Designing an antibody against an Ignicoccus thioredoxin domain-containing protein

A tryptophan sits in a loop of our target, a thioredoxin domain-containing protein from Ignicoccus, offering its broad ring to an antibody Fv. Every structure and outcome here is a computed prediction, and none comes from an assay.

The target sequence: MITSYEEFEEKIKEGVSVVVFTAEWVPASKRLVEKLVEYLENFKVKVIEVDVAMAPRVMSEERVFIIPTVKVYLNGKVVITQEDTTGNVAVDAEHLRRALKEVMKRKGVPLR

The starting antibody: VH: EVQLVQSGAEVKKPGESLKISCKGSGYTFTSYLLGWVRQMPGEGLEWLGIIYPGSSKAKYSPSFQGQVTISVDKSINTAYLHWSSLKASDTAMYFCARNSGPIGPDRATFQWYDPWGQGTLVTVSS VL: EIQMTQSPSTLSASVGDRVTITCRASQSIRDFLAWYQQKPGKAPKLLIYKASTLQSGVPSRFSASGSGTEFTLTISGLQPDDFATYYCQQEGLVFGAFGQGTKVEIK

In silico complex, binder last:
Amino acid sequence: MITSYEEFEEKIKEGVSVVVFTAEWVPASKRLVEKLVEYLENFKVKVIEVDVAMAPRVMSEERVFIIPTVKVYLNGKVVITQEDTTGNVAVDAEHLRRALKEVMKRKGVPLR
Amino acid sequence: EVQLVQSGAEVKKPGESLKISCKGSGYTFTSYLLGWVRQMPGEGLEWLGIIYPGSSKAKYSPSFQGQVTISVDKSINTAYLHWSSLKASDTAMYFCARNSGPIGPDRATFQWYDPWGQGTLVTVSS
Amino acid sequence: EIQMTQSPSTLSASVGDRVTITCRASQSIRDFLAWYQQKPGKAPKLLIYKASTLQSGVPSRFSASGSGTEFTLTISGLQPDDFATYYCQQEGLVFGAFGQGTKVEIK
């Protein structure tokens, strides 16, 4: 579990990282992590959970105001921010998967 | 009526243990975050920590990590702030406060705190 | 970490005055800011949430505005009941920061 900003920076540094900001009192945020692991299992990406109670500095530095928030990083730089999840984790994960494919195609980054 | 009722004032000596309480009523206790705030004499408000009663997990302000324990007893809708060994610098007013609305299972945004408990004055003198 | 800075720390005013208290965030917090009133020996009382929304039961002489990093609380026509300490707070899920407080005193 990530607890420091330095640890977070190291984990997102290279490649494509799909980061989900979660809290225990928002159960759909925890389920969204699981659903994204499932929906992205065949992609060359890292799915990373940041529990905001365990890593409040990551939450503040990355300017996360809504739980869940999904941020996709390409080599440490954010390229997608999703703050408009519905709470239906299958729908939310599919929306993220489609956005990921579209953005990475545009950037010429292979996901397989 | 939504209320947070705290235990009464305490006068203690350094080295003694103490557990003060905050009892919630008029709402579903496990659906709201509950926090503890310290106010030293003549000073401002500072967080000690928060607890989610549903999981009983607490998170502490860095300044207070390891100095106090926050816990809940869900069966009686009560949160606690516990010192194993009091210091004179623990002399303060302590408030509990509930977040303003129920935690939604699907999403949360930043929230404010309402209501607040009436406060518990803790005096620690050598 | 977001730091909240209030000004002034202390303010002397007379009944009937218009007073303004300022709160500055160290980085943008959108409109996630609350204002509280506290009288000696009492719990804080919520006045304003979401930067500008008046809590039910709070007199209309209280108003607030701001977004991003700069926020104000205004009392138009100060009343004897308004002599108190006022705190801003970043609204947050985890340890929303408090300002250091502004004491409003009788001149």

Numbering runs sequentially along each chain, without an antibody numbering scheme. The tryptophan is target W25, next to acidic E24. The site also includes a greasy loop stretch, target F65, I66 and I67, and another loop running from E83 to G87. Each variant is compared with the baseline, the best design up to that point.

1. In what direction, if any, would heavy-chain T109L with light-chain R30Y move predicted binding? Downward. In the baseline, T109 in CDR-H3 only grazes target F65 and I66, while R30 in CDR-L1 lies against F65 and forms a salt bridge with target E83. The variant cannot be placed reliably. Tyrosine has no positive charge to offer E83, a plausible cost, but either swap could be responsible.

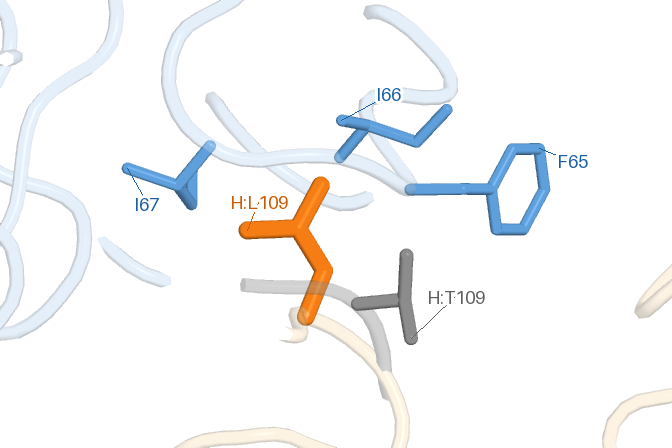
Heavy-chain T109L, drawn on the baseline's pose near target F65, I66 and I67, with the old side chain gray, the new one orange and target residues blue. Here and below, any dashes link polar atoms that lie close in one sampled model; the text follows the consensus of the predictions, so the two can differ.

2. Does light-chain V94I strengthen the antibody's modelled hold? Yes, it strengthens it. The valine in CDR-L3 rests against target V52 and M59, whereas isoleucine meets target W25. Its extra carbon may help it reach the ring, a suitable partner for a nonpolar side chain. This variant becomes the baseline.

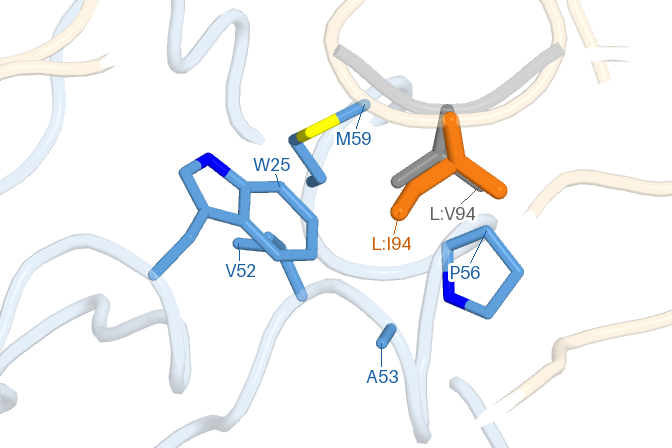
Light-chain V94I among target W25, V52, A53 and M59.

3. If heavy-chain R107G and light-chain F32M were made together, would the antibody be expected to lose grip? Yes, its grip would loosen greatly. R107 in CDR-H3 hydrogen-bonds to the backbone of target E83 and T85, and F32 in CDR-L1 leans on target F65. No trustworthy pose emerges after the swaps. Glycine removes the bonding side chain and methionine replaces a flat ring with a flexible chain, so both are suspects.

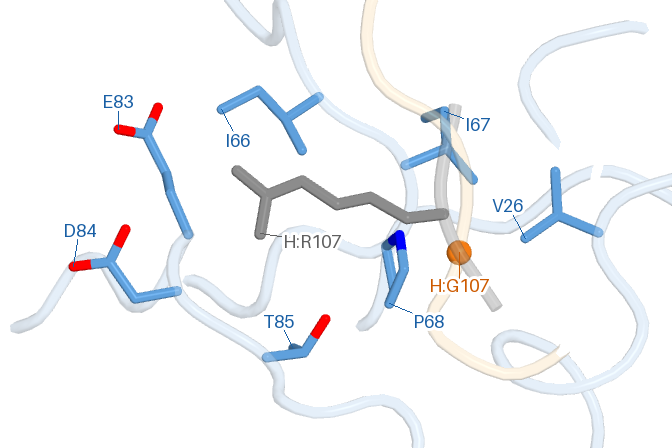
Heavy-chain R107G near target I66, E83 and T85.

4. Can you tell me whether light-chain I29M/I94V gains or loses predicted affinity? Neither. Position 29 in CDR-L1 just brushes target F65 with either side chain. The restored valine at 94 keeps the contact with target W25 and adds M59. So isoleucine is not required to reach the tryptophan, and unless M29 is compensating, its earlier advantage looks less secure. The baseline keeps I29 and I94.

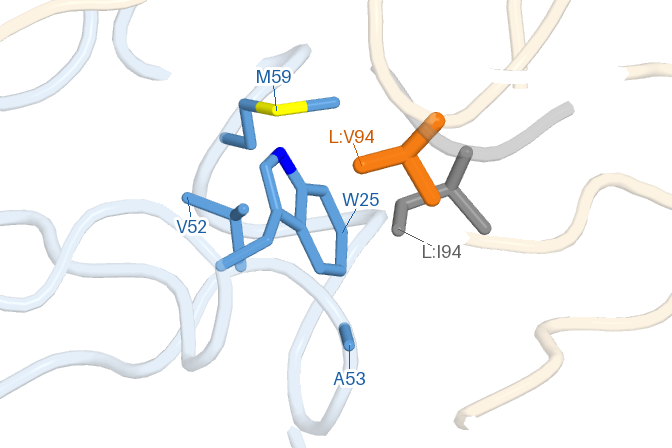
Light-chain I94V beside target W25, V52, A53 and M59.

5. Which way would heavy-chain R107K move computed binding? Neither way; it stays about level. Arginine's hydrogen bonds to the backbone of target E83 and T85 give way to lysine lying along target I66. Those bonds appear dispensable when another long, positive side chain takes the place. The baseline retains arginine.

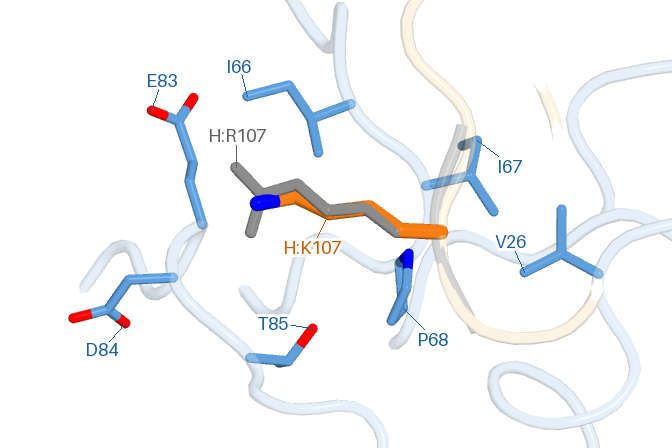
Heavy-chain R107K with target I66, E83 and T85.

6. Does heavy-chain A108V strengthen predicted binding? No, binding gets much weaker. A108 in CDR-H3 makes a backbone-to-backbone hydrogen bond with target I67, and with valine there is no dependable pose. Such a bond needs the main chains close and well aligned. Valine branches right beside the backbone, which may disturb that arrangement.

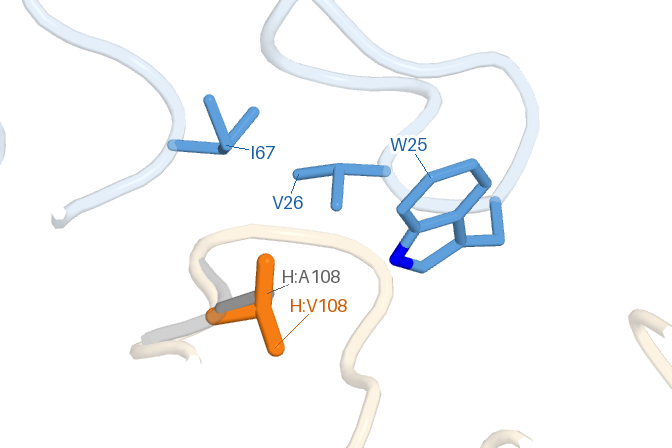
Heavy-chain A108V near target W25, V26 and I67.

7. Would heavy-chain A108L/T109Y loosen the modelled grip? Yes, it would loosen. Yet L108 keeps the backbone bond to target I67 and adds contact with W25, while Y109 settles against target I66, which threonine only skimmed. These contacts do not explain the loss. Leucine, which branches farther out, can evidently be accommodated, so size alone is unlikely to account for the valine result.

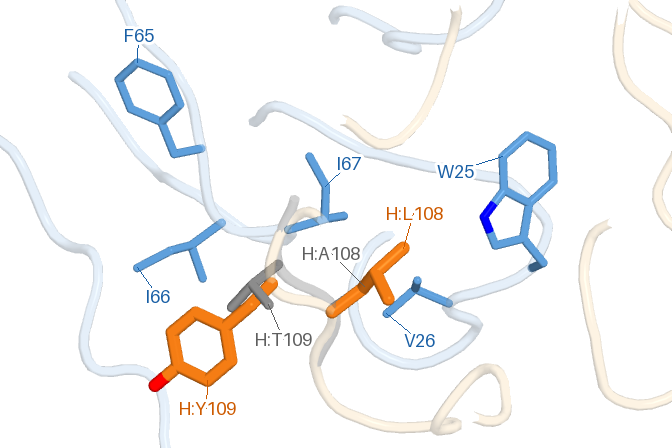
Heavy-chain A108L/T109Y among target W25, F65, I66 and I67.

8. Does heavy-chain D106G with light-chain R30K gain or lose predicted affinity? It loses affinity. In the baseline, D106 in CDR-H3 sits against target G87, and R30 touches target F65 while pairing with E83. The variant's placement is uncertain. Glycine may make the loop too mobile, or lysine may keep the charge without matching arginine's reach and flat tip; the pair cannot tell us which.

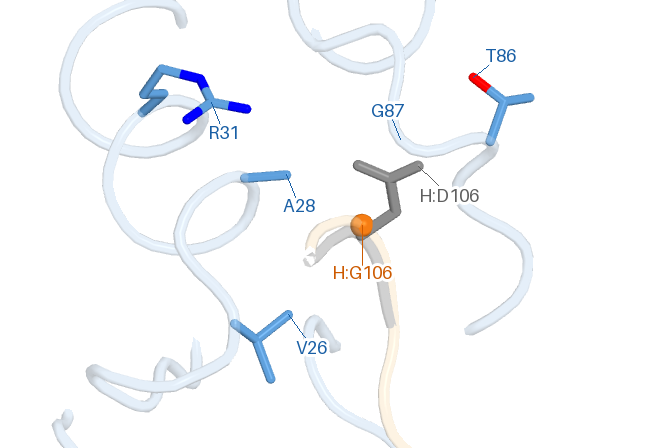
Heavy-chain D106G near target A28, T86 and G87.

9. In what direction would heavy-chain G104T/D106T move computed binding? Upward. Position 104 remains at the fringe of target W25 and V26, while T106 keeps the contact with target G87 and adds A28. Elsewhere, heavy-chain F110 picks up target I67, light-chain L93 shifts from I67 to target S60, and light-chain R30 loses its contact with target F65. A neutral threonine may suit the small target residues better than aspartate, and replacing glycine may steady CDR-H3. The credit cannot be divided, and both swaps enter the baseline.

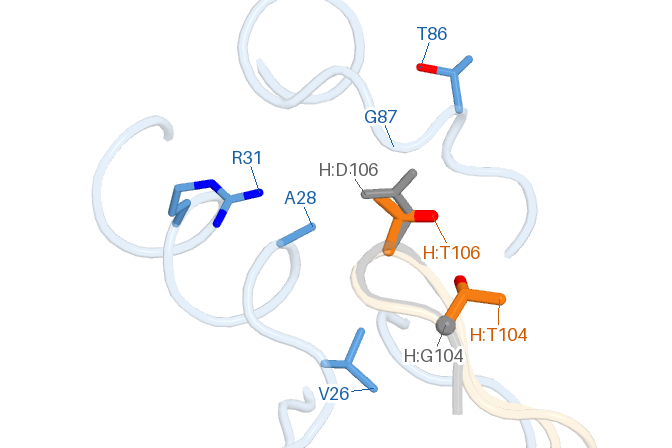
Heavy-chain G104T/D106T near target V26, A28 and G87.

10. On this new baseline, does heavy-chain R107K strengthen the predicted hold? No, binding stays roughly where it was. Arginine now lies along target I66 as well as bonding to the backbone of E83, and lysine keeps only the I66 contact. Again the hydrogen bond seems optional, perhaps because the long stem they share does the useful work. Arginine stays.

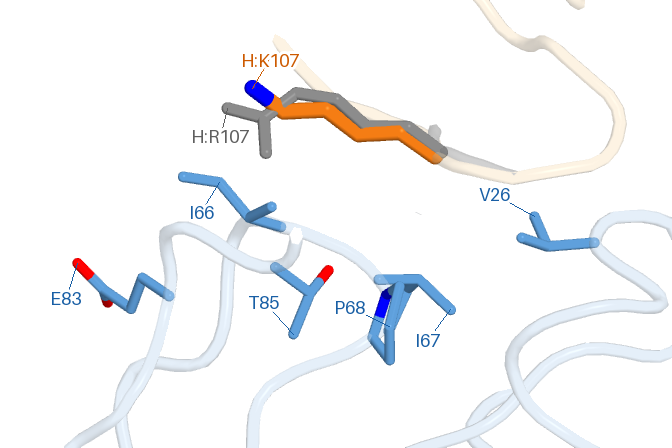
Heavy-chain R107K beside target I66, P68 and E83.

11. If light-chain S28G were made, would the antibody be expected to lose grip? No, its grip stays about the same. This CDR-L1 residue hydrogen-bonds to target R63 through its own backbone, and glycine does so too. The serine side chain seems to add little, though it remains in the baseline.

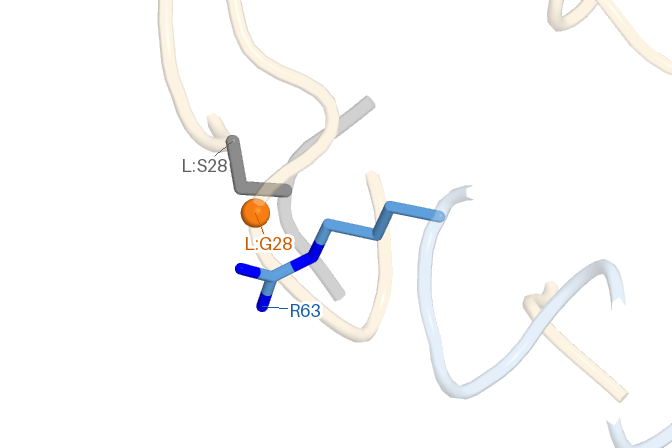
Light-chain S28G next to target R63.

12. Would you say heavy-chain L33F/F110P gains or loses modelled affinity? It gains a great deal. Position 33 in CDR-H1 still meets target W25, now with an aromatic ring. In CDR-H3, F110 had come to touch target W25, M59 and I67, whereas proline rests on target F65. Around them, heavy-chain P105 reaches target P27, light-chain R30 regains F65, and light-chain Q27 bonds to the backbone of target S60 as light-chain L93 leaves that residue. Phenylalanine may fit the tryptophan better, and proline may hold the loop in a favorable shape. Neither is tested alone, and both join the baseline.

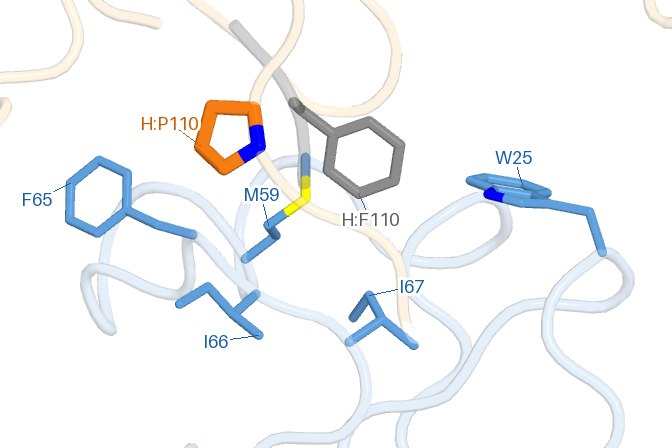
Heavy-chain F110P among target W25, M59, F65 and I67.

13. Where would light-chain F32V send predicted binding? Sharply downward. Phenylalanine lies against target F65, and the valine variant has no reliable pose. This lone swap suggests that being nonpolar is not enough here: a broad ring probably covers F65 in a way that short valine cannot. That also fits the earlier loss involving methionine at this position.

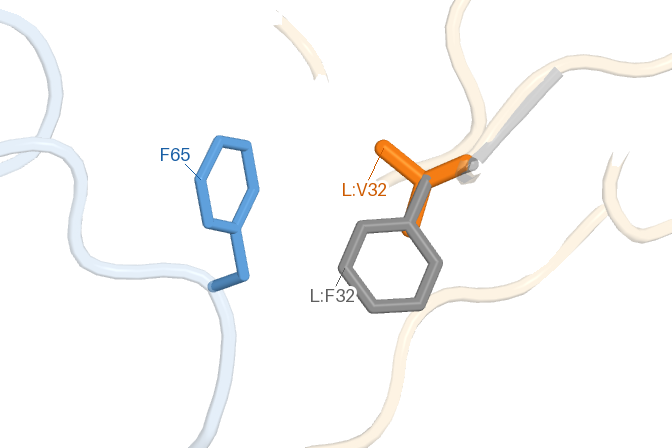
Light-chain F32V, drawn on the baseline's pose beside target F65.

14. Does heavy-chain K57R with light-chain L93S strengthen computed binding? No, binding gets far weaker. K57 in CDR-H2 forms a salt bridge with target E24, and L93 in CDR-L3 nestles against target F65, I66 and I67. The variant cannot be positioned with confidence. Arginine preserves the charge, while small, polar serine strips away nonpolar surface, so L93S is the likelier cause, though it is not isolated.

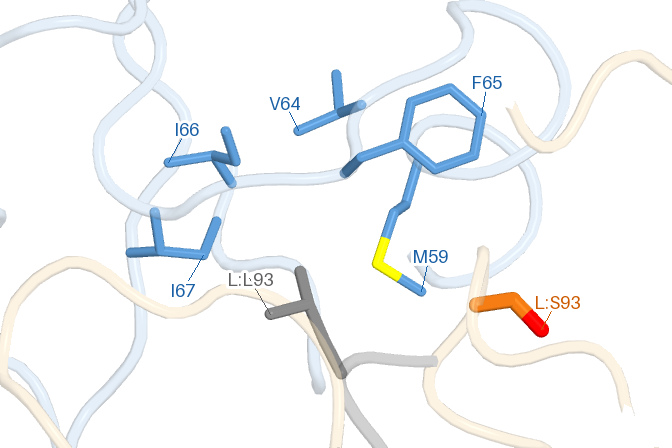
Light-chain L93S, drawn on the baseline's pose near target F65, I66 and I67.

15. Would heavy-chain Y52W with light-chain Q27S loosen the predicted grip? No, it holds about as well as before. Either aromatic residue at 52 in CDR-H2 sits against target W25. Serine at 27 in CDR-L1 gives up glutamine's bond to the backbone of target S60 and keeps only a faint touch on R63. Both positions may be tolerant, or a gain may cancel a loss. Neither swap is kept.

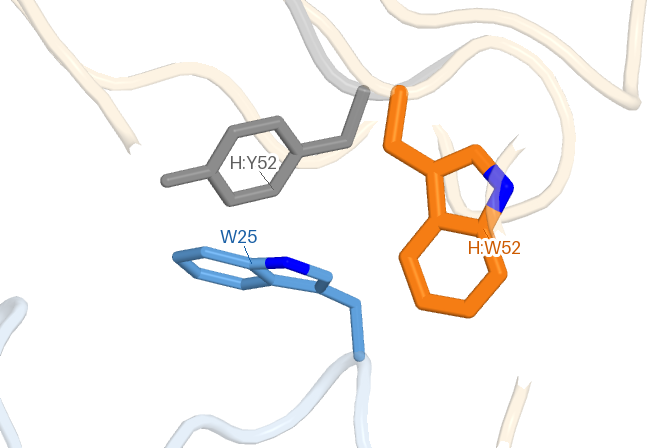
Heavy-chain Y52W beside target W25.

16. Can you say whether heavy-chain T106V/A108D gains or loses expected affinity? It loses heavily. T106 rests on target A28 and G87, and A108 supplies the backbone bond to target I67; after the swaps, no convincing pose is found. Valine keeps threonine's shape but lacks its hydroxyl. Aspartate brings a charge next to nonpolar target residues, which seems the greater hazard, although the swaps are not separated.

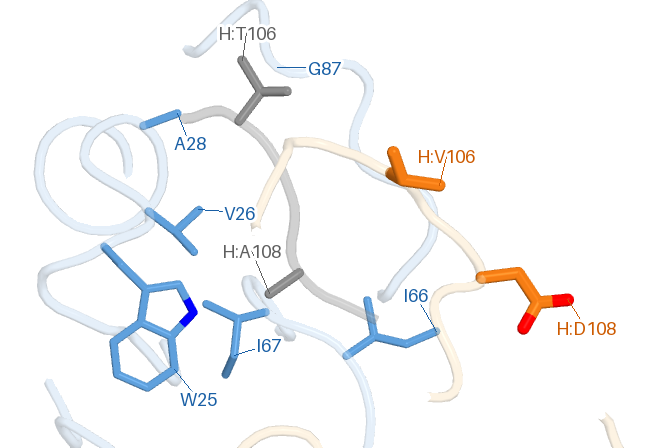
Heavy-chain T106V/A108D, drawn on the baseline's pose near target W25, A28, I67 and G87.

The best design overall is variant 12, carrying heavy-chain L33F/G104T/D106T/F110P and light-chain V94I. It is predicted to bind far better than the starting antibody, and its interface is modelled with confidence.

Its sequence: VH: EVQLVQSGAEVKKPGESLKISCKGSGYTFTSYFLGWVRQMPGEGLEWLGIIYPGSSKAKYSPSFQGQVTISVDKSINTAYLHWSSLKASDTAMYFCARNSGPITPTRATPQWYDPWGQGTLVTVSS VL: EIQMTQSPSTLSASVGDRVTITCRASQSIRDFLAWYQQKPGKAPKLLIYKASTLQSGVPSRFSASGSGTEFTLTISGLQPDDFATYYCQQEGLIFGAFGQGTKVEIK

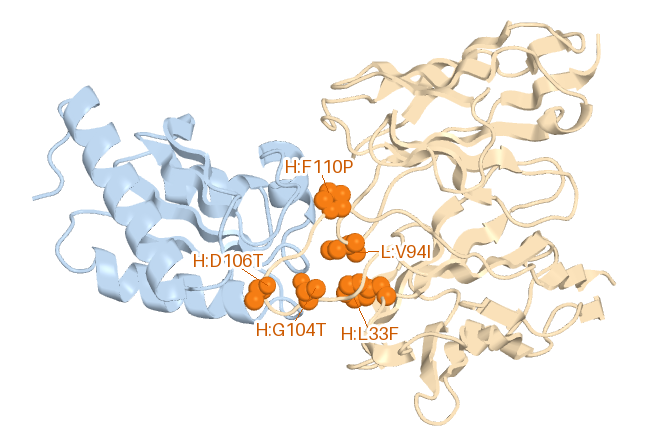
The whole final complex, with the target pale blue, the antibody pale orange and the side chains that differ from the start as orange spheres.

So what does this target want? The predictions favor nonpolar cover for two patches. Target W25 is surrounded by aromatic heavy-chain F33 and Y52, together with heavy-chain I103 and light-chain I94. Target F65 is met by heavy-chain P110, by an aromatic ring at light-chain 32, and by light-chain L93, whose nonpolar side chain also spans I66 and I67.

Along CDR-H3, they favor keeping the backbone bonds from heavy-chain P105 to target A28 and from A108 to target I67, with small alanine at 108. Threonines at heavy-chain 104 and 106 are favored as a pair, and 107 accepts arginine or lysine. The favored design also keeps salt bridges from heavy-chain K57 to target E24 and from light-chain R30 to target E83, though neither is tested alone.

The clearest things to avoid, by these predictions, are valine at heavy-chain 108 and valine at light-chain 32. Paired swaps also counsel caution with a charge at heavy-chain 108, bulk at heavy-chain 109, glycine at heavy-chain 106 or 107, a small polar residue at light-chain 93, and any replacement of light-chain R30.